Target, the energy transducer TonB from Sphingomonas: GGWRTTGGGGITDADYPRAALNAGASGTVGLRFVVGVNGRVSSCTVTRSSGNRDLDETTCKLIRKRFRYVPSKDAAGRPYADTVTGEHRWDLYERPDGE

Starting minibinder, 90 residues: MEREAVERFLAELRRRGIEILEAEFRRRPDEGLYDISLVARGRTPEPIRIQIIFARSPDGRSSFQLPSSRPLPPEMKETIEEALREAGLR

The two are predicted to dock like this:
């Protein structure tokens, strides 16, 4: 069967790149990455830019570093490297009451 | 609670014609993340595995990740995002 989440890894709001925050930048990074046989990400490619280089580069960096999966397995139960399509959206919003 | 909002989200997806074959909601406290895992079917017979991972900060930042087993059709992606908003998750 295909890959599954282990419940580990992810990108949090604390990871927002400082330069992108200072510039008020937001956007969606389109991605393709490979879940290796050990459940870790072996490569990550930006397939669609958010329009901000810091957001793009940070997204793939963190995916390679942090994302964990149960790898895809063939009919004999052996793991194999498999491709995941994805996207990550970096949002900024204003709170009610102006701050 | 967020569980009720996830139930509303799933109901909204069904109303919009998405068949939900499997759904799991998990809060990931060590990472401050919410994780909704779906196996869903839209207009084509092949199911798609979709993972929706998000976090929100009180200081106005948020993140949103949408891994899937294959590229989501644009209408399905739009439907998911709209349903999240309708359910109050986004």
């Amino acid at each position: 069967g295909g890959w599954r989440t282990t419940g580990g890894g992810g990108i949090t709001d604390a990871d927002y790149p400082r330069a992108a925050l200072n510039a008020g930048a937001s956007g969606t990074v389109g991605l393709r990455f490979v879940v290796g046989v050990n459940g870790r990400v072996s490569s990550c490619t930006v397939t669609r830019s958010s329009g901000n280089r810091d957001l793009d580069e940070t997204t793939c960096k963190l995916i390679r570093k942090r994302f964990r999966y149960v790898p895809s397995k063939d009919a004999a139960g052996r793991p194999y490297a498999d491709t995941v399509t994805g996207e990550h959206r970096w949002d900024l919003y204003e709170r009610p009451d102006g701050e | 609670m967020e569980r009720e909002a996830v139930e509303r989200f799933l109901a909204e997806l069904r109303r919009r014609g998405i068949e939900i074959l499997e759904a799991e909601f998990r809060r990931r406290p060590d990472e401050g993340l919410y994780d909704i895992s779906l196996v869903a079917r839209g207009r084509t017979p092949e199911p798609i595995r979709i993972q929706i991972i998000f976090a929100r900060s009180p200081d106005g930042r948020s993140s949103f990740q949408l891994p899937s087993s294959r590229p989501l059709p644009p209408e399905m992606k739009e439907t998911i995002e709209e349903a999240l908003r309708e359910a109050g998750l986004r």

The site comprises a target strand running from T83 to L92, the glycine-rich N-terminal loop, a helical stretch around D13, and nearby side chains including L21, F33 and F67. All structures and binding effects described here are computed, not measured. Each trial alters the parent, the best design so far, and substitutions always refer to the binder.

Trial 1 makes P67->V in the binder's fourth strand. The starting design has no reliable bound pose, so P67 has no assignable contacts. Predicted binding is greatly improved, and the variant becomes the parent. V67 rests against target V84 and T85. Proline lacks a backbone NH and disrupts sheets, whereas valine favors them, so the substitution probably lets this strand pair with the target's.

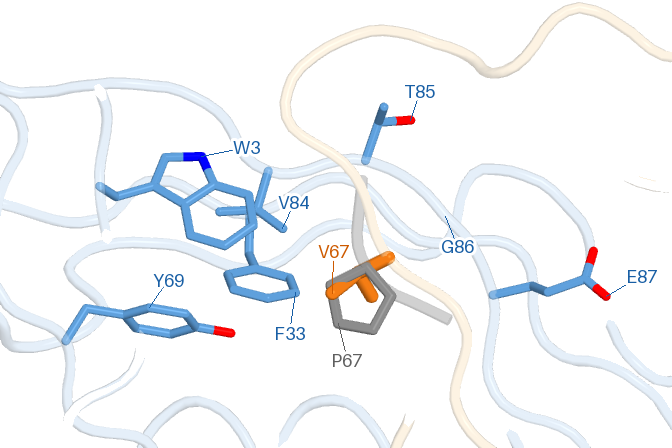
P67->V near target V84, T85 and G86, with the old side chain gray, the new one orange and target residues blue. Throughout, dashed lines are the polar contacts of just the one model drawn; the text follows the consensus of the predictions, so the two can differ.

Trial 2 makes K77->R in the second helix, where the lysine forms a salt bridge with target E87 and lies near the like charge of target R48. The predicted effect on affinity is detrimental, and the parent stays. Arginine keeps both the salt bridge and the unfavorable neighbor, so the contacts do not explain the loss.

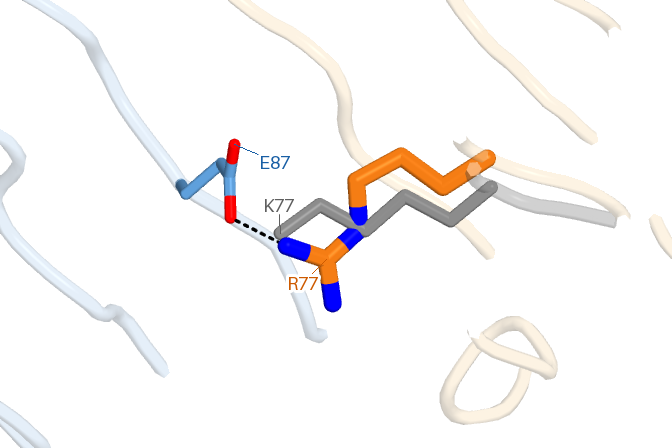
K77->R beside target E87.

Trial 3 combines F64->V + S68->A in the fourth strand. F64 packs against target R89 and pairs with its backbone, while S68 pairs with the backbone of target T85. In the model, association is strongly disfavored relative to the parent, which is kept. The new residues preserve these contacts, although binder R28 and R49 lose packing against the target's N-terminal loop. A smaller side chain at 64 may support the strand less well, but neither substitution can be blamed alone.

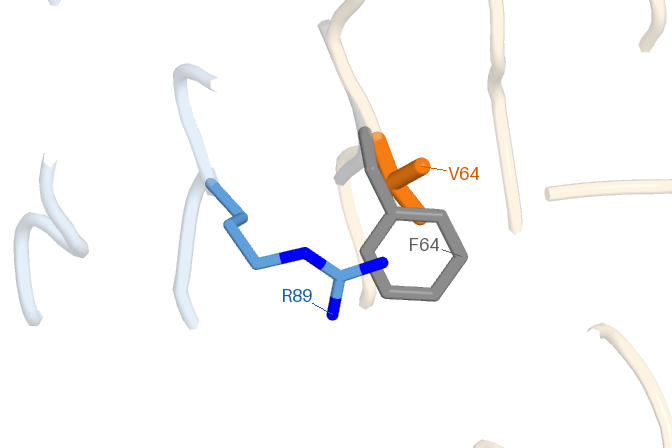
F64->V beside target R89.

Trial 4 combines P58->A + G60->W in the loop preceding that strand. P58 only grazes target R95, and G60 makes a backbone hydrogen bond with target Y93. Modeling suggests that the binder gains affinity, and both substitutions are carried forward. W60 keeps the backbone bond and packs against target L21, L92 and R95, while the A58 backbone bonds to target D13. The indole plausibly covers nonpolar surface that glycine leaves bare, though this trial alone cannot apportion the gain.

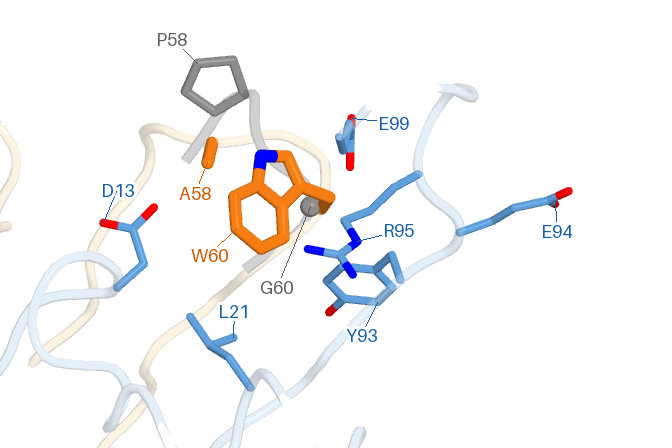
P58->A + G60->W with target D13, L21, Y93 and R95.

Trial 5 makes the reversion A58->P, replacing the residue whose backbone bonds to target D13. All told, the variant is predicted to bind about as well as the parent, so A58 stays. Proline loses the bond and makes only glancing contact with D13. Since this costs nothing evident, the preceding gain is best attributed to W60.

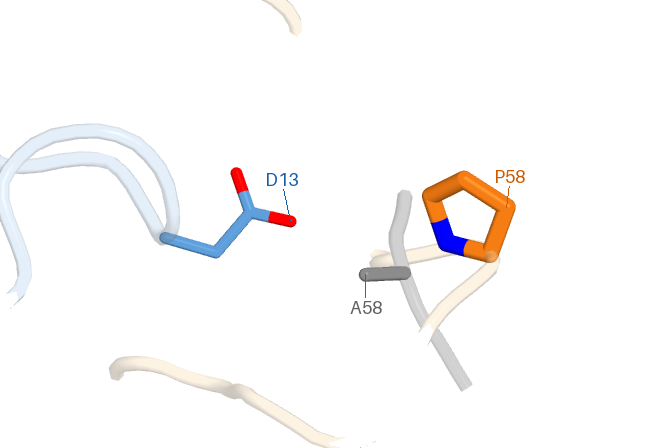
A58->P beside target D13.

Trial 6 makes R61->G at the start of the fourth strand. The arginine hydrogen-bonds to the backbone of target D13 and packs against target D13, Y16 and L21. Predicted binding is weakened, and R61 is retained. Glycine scarcely reaches the target. Binder W60 picks up D13 and Y16 but gives up target R95, which apparently fails to compensate for the missing long, hydrogen-bonding side chain.

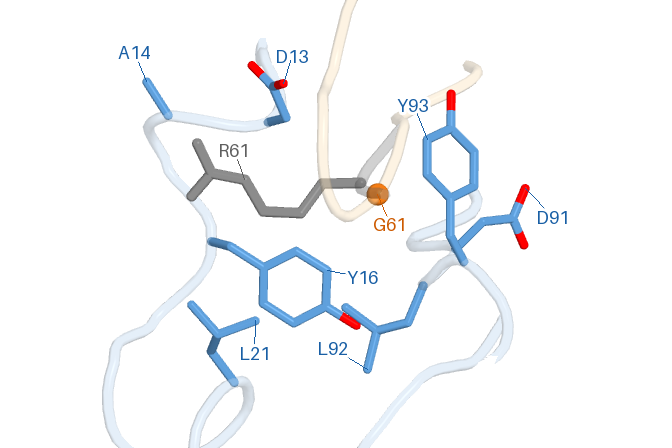
R61->G with target D13, Y16 and L21.

Trial 7 combines R61->K + S68->L, changing the same arginine and the serine paired with target T85. The expected effect on affinity is severely detrimental, and the parent is unchanged. K61 keeps the D13 and Y16 contacts but not L21, and L68 keeps its backbone bond. Binder I53 loses target F67, and binder V67 loses target T85. The effects cannot be separated, although this is another steep predicted loss involving S68.

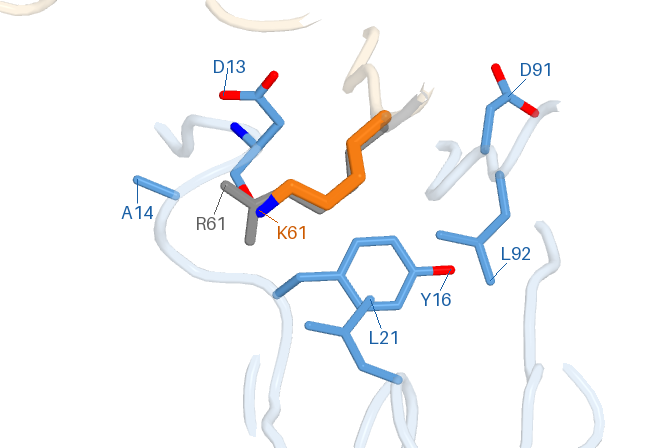
R61->K with target D13, Y16 and L21.

Trial 8 combines E24->D + V67->L. E24, in the first strand, has no persistent target contact, and V67 rests on target V84 and T85. Computed association is on par with the parent, and neither substitution is adopted. D24 also makes no lasting contact, while L67 touches target F33, V84 and G86. This hydrophobic patch seems to accept a longer aliphatic side chain without rewarding it.

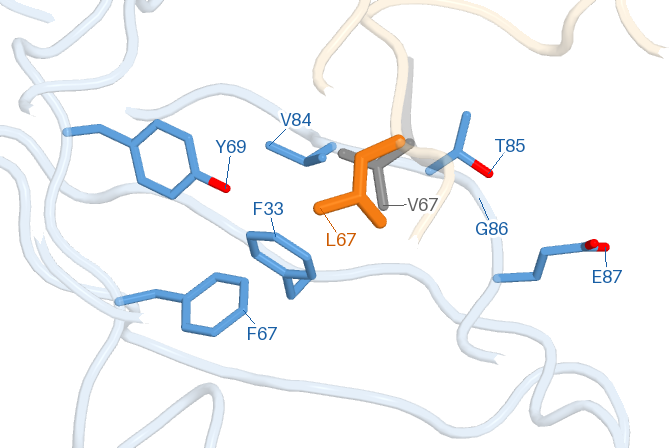
V67->L with target F33, V84, T85 and G86.

Trial 9 makes A55->V in the third strand, where alanine packs against target T12. Modeling suggests that the binder retains its affinity, and the parent stands. Valine touches target D13 as well as T12. There appears to be room for it, but nonpolar contact with an aspartate probably offers little.

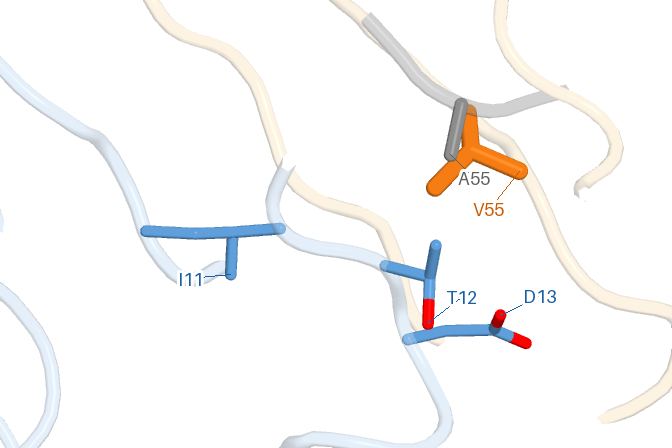
A55->V with target T12 and D13.

Trial 10 combines S63->L + K77->E. S63, in the fourth strand, packs against target T12 and hydrogen-bonds to target H88 and the backbone of target I11. K77 forms the salt bridge with target E87. The variant is predicted to bind far more weakly and is set aside. No dependable pose remains from which to read contacts. Leucine may crowd a small polar site, and glutamate would put a negative charge next to E87, so either or both could be responsible.

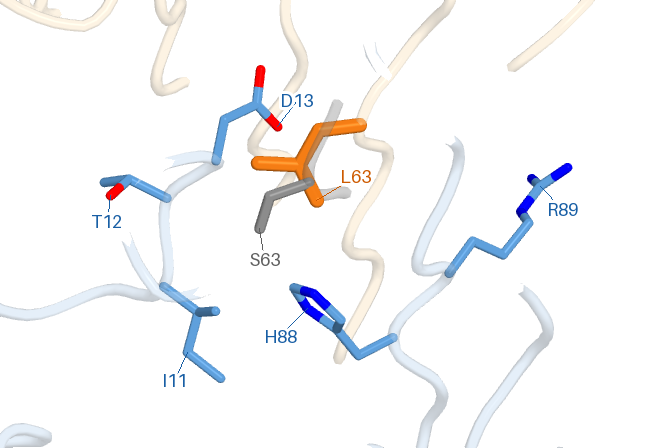
S63->L with target I11, T12 and H88.

Trial 11 makes Q65->L in the fourth strand. The glutamine packs against target F67 and H88 and hydrogen-bonds to H88. Predicted binding is improved, and the variant becomes the parent. Leucine gives up the hydrogen bond but keeps the packing against both rings. Elsewhere, binder R61 gains a salt bridge with target D13, and binder R26 a hydrogen bond to target T5. A nonpolar side chain likely suits this aromatic surface because it is less costly to shield from water than an amide.

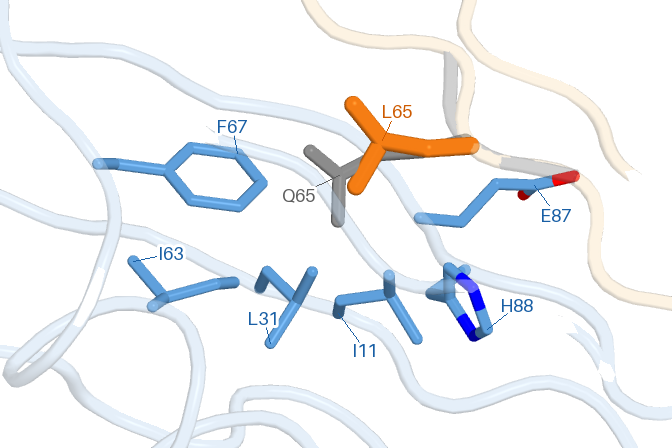
Q65->L with target I11, L31, F67 and H88.

Trial 12 makes R26->G in the first strand, where arginine hydrogen-bonds to target T5 and lies against target T6 and G7. No effect on affinity is expected from the model, and the parent is kept. Glycine has no stable contact, while binder R49 gains a bond to the backbone of target W3. The target's loop is probably flexible enough to trade one contact for another.

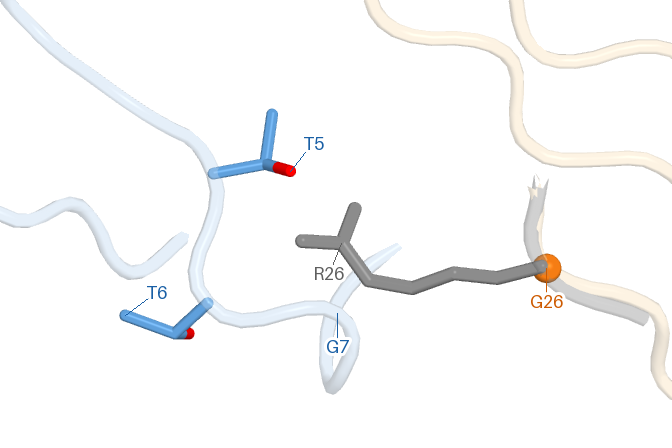
R26->G with target T5, T6 and G7.

Trial 13 makes E81->Q in the second helix. The glutamate forms a salt bridge with target R89 but also sits near the negative charge of target E87. Modeled association matches that of the parent, which stays. Glutamine merely brushes E87. Removing the charge eliminates an attraction and a repulsion together, and these may roughly cancel.

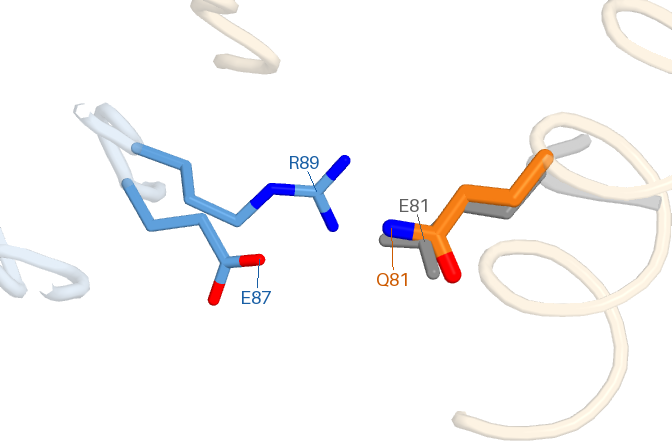
E81->Q with target E87 and R89.

Trial 14 makes S68->D, at the serine whose backbone pairs with target T85. Modeling suggests a large loss of affinity, and S68 is retained. Aspartate keeps the pairing and adds hydrogen bonds to target G1 and W3, but it lies near the like charge of target D82. The pose shifts, and binder W60 loses its backbone bond to target Y93. Repulsion may contribute here, although it cannot account for the earlier alanine and leucine variants, which carry other substitutions too. A specific need for serine would fit all three but is not established.

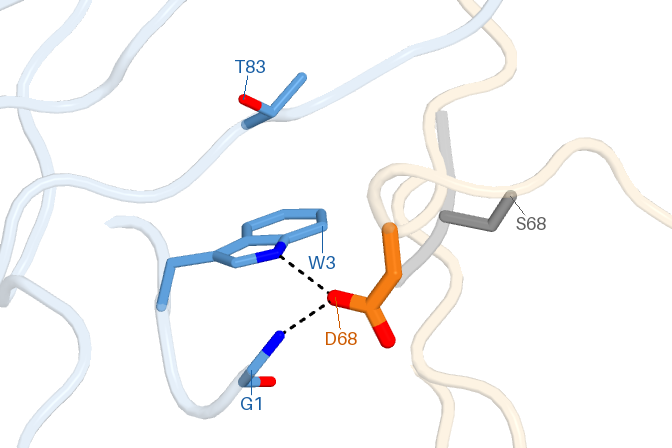
S68->D with target G1, W3 and T83, the parent superposed on the variant's pose.

Trial 15 makes R56->L in the loop after the third strand, where arginine packs against target Y93. All told, the variant is predicted to bind much like the parent and is not adopted. Leucine makes no sustained target contact, which suggests that the arginine's packing is peripheral.

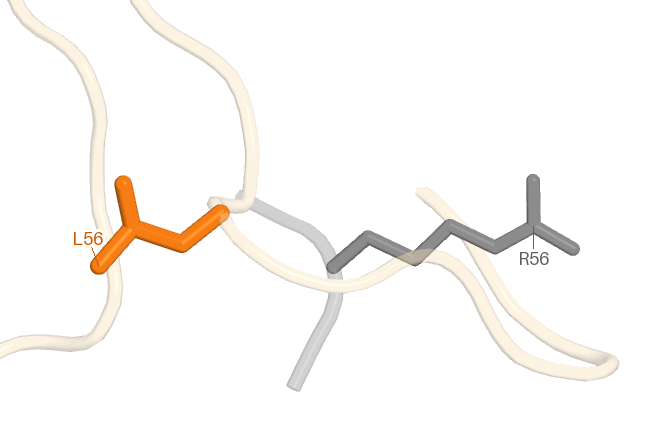
R56->L with the parent superposed on the variant's pose and no target residue near enough to draw.

Trial 16 makes V67->I, where valine now touches target V84, T85 and G86. Predicted binding is essentially unchanged, and V67 stays. Isoleucine reaches target F33 in place of G86, and contacts along the target's N-terminal loop reshuffle. As with leucine, the extra carbon brings no evident benefit, so a strand-compatible aliphatic residue appears sufficient.

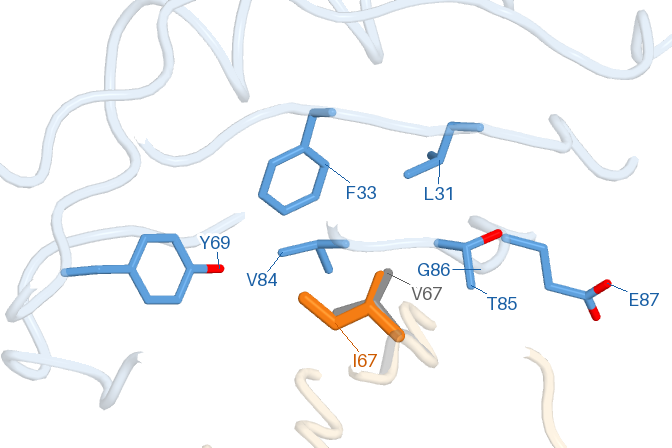
V67->I with target F33, V84, T85 and G86.

The best design overall comes from trial 11 and carries P58->A + G60->W + Q65->L + P67->V. It is predicted to bind far better than the starting design, with a confidently modeled interface.

Final minibinder: MEREAVERFLAELRRRGIEILEAEFRRRPDEGLYDISLVARGRTPEPIRIQIIFARSADWRSSFLLVSSRPLPPEMKETIEEALREAGLR

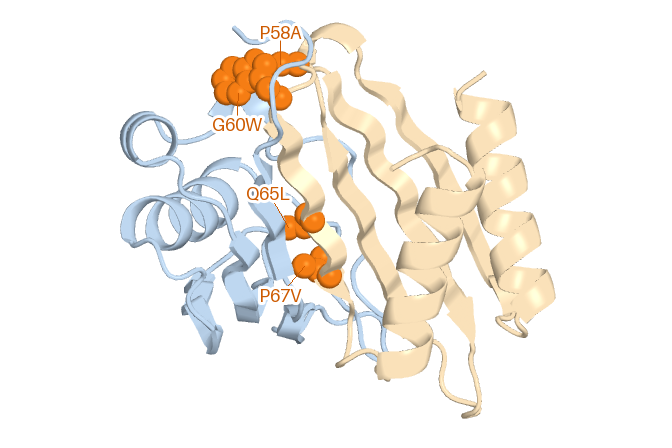
The final complex, with the target pale blue, the binder pale orange and side chains that differ from the start as orange spheres.

The predictions favor a binder that extends the target's sheet, with the backbones of binder residues 60, 62, 64, 66 and 68 pairing with target Y93, D91, R89, E87 and T85, respectively. Along this stretch they favor a large aromatic at 60 against target L21, L92 and R95, leucine at 65 against target F67 and H88, and an aliphatic residue at 67 over target V84, where valine suffices.

They also favor keeping arginine at 61 against target D13 and Y16, lysine at 77 opposite target E87, and serine at 68. S63 and F64 are prudent to keep, although each is changed only alongside another residue. Binder positions 24, 26, 55, 56, 58 and 81 tolerate the substitutions tried. The changes to avoid are proline at 67, loss of the side chain at 61, aspartate at 68, and even the conservative arginine at 77. Added hydrogen bonds alone are a poor guide, since the predicted gains come mainly with a strand able to pair and nonpolar side chains set against the target's hydrophobic patches.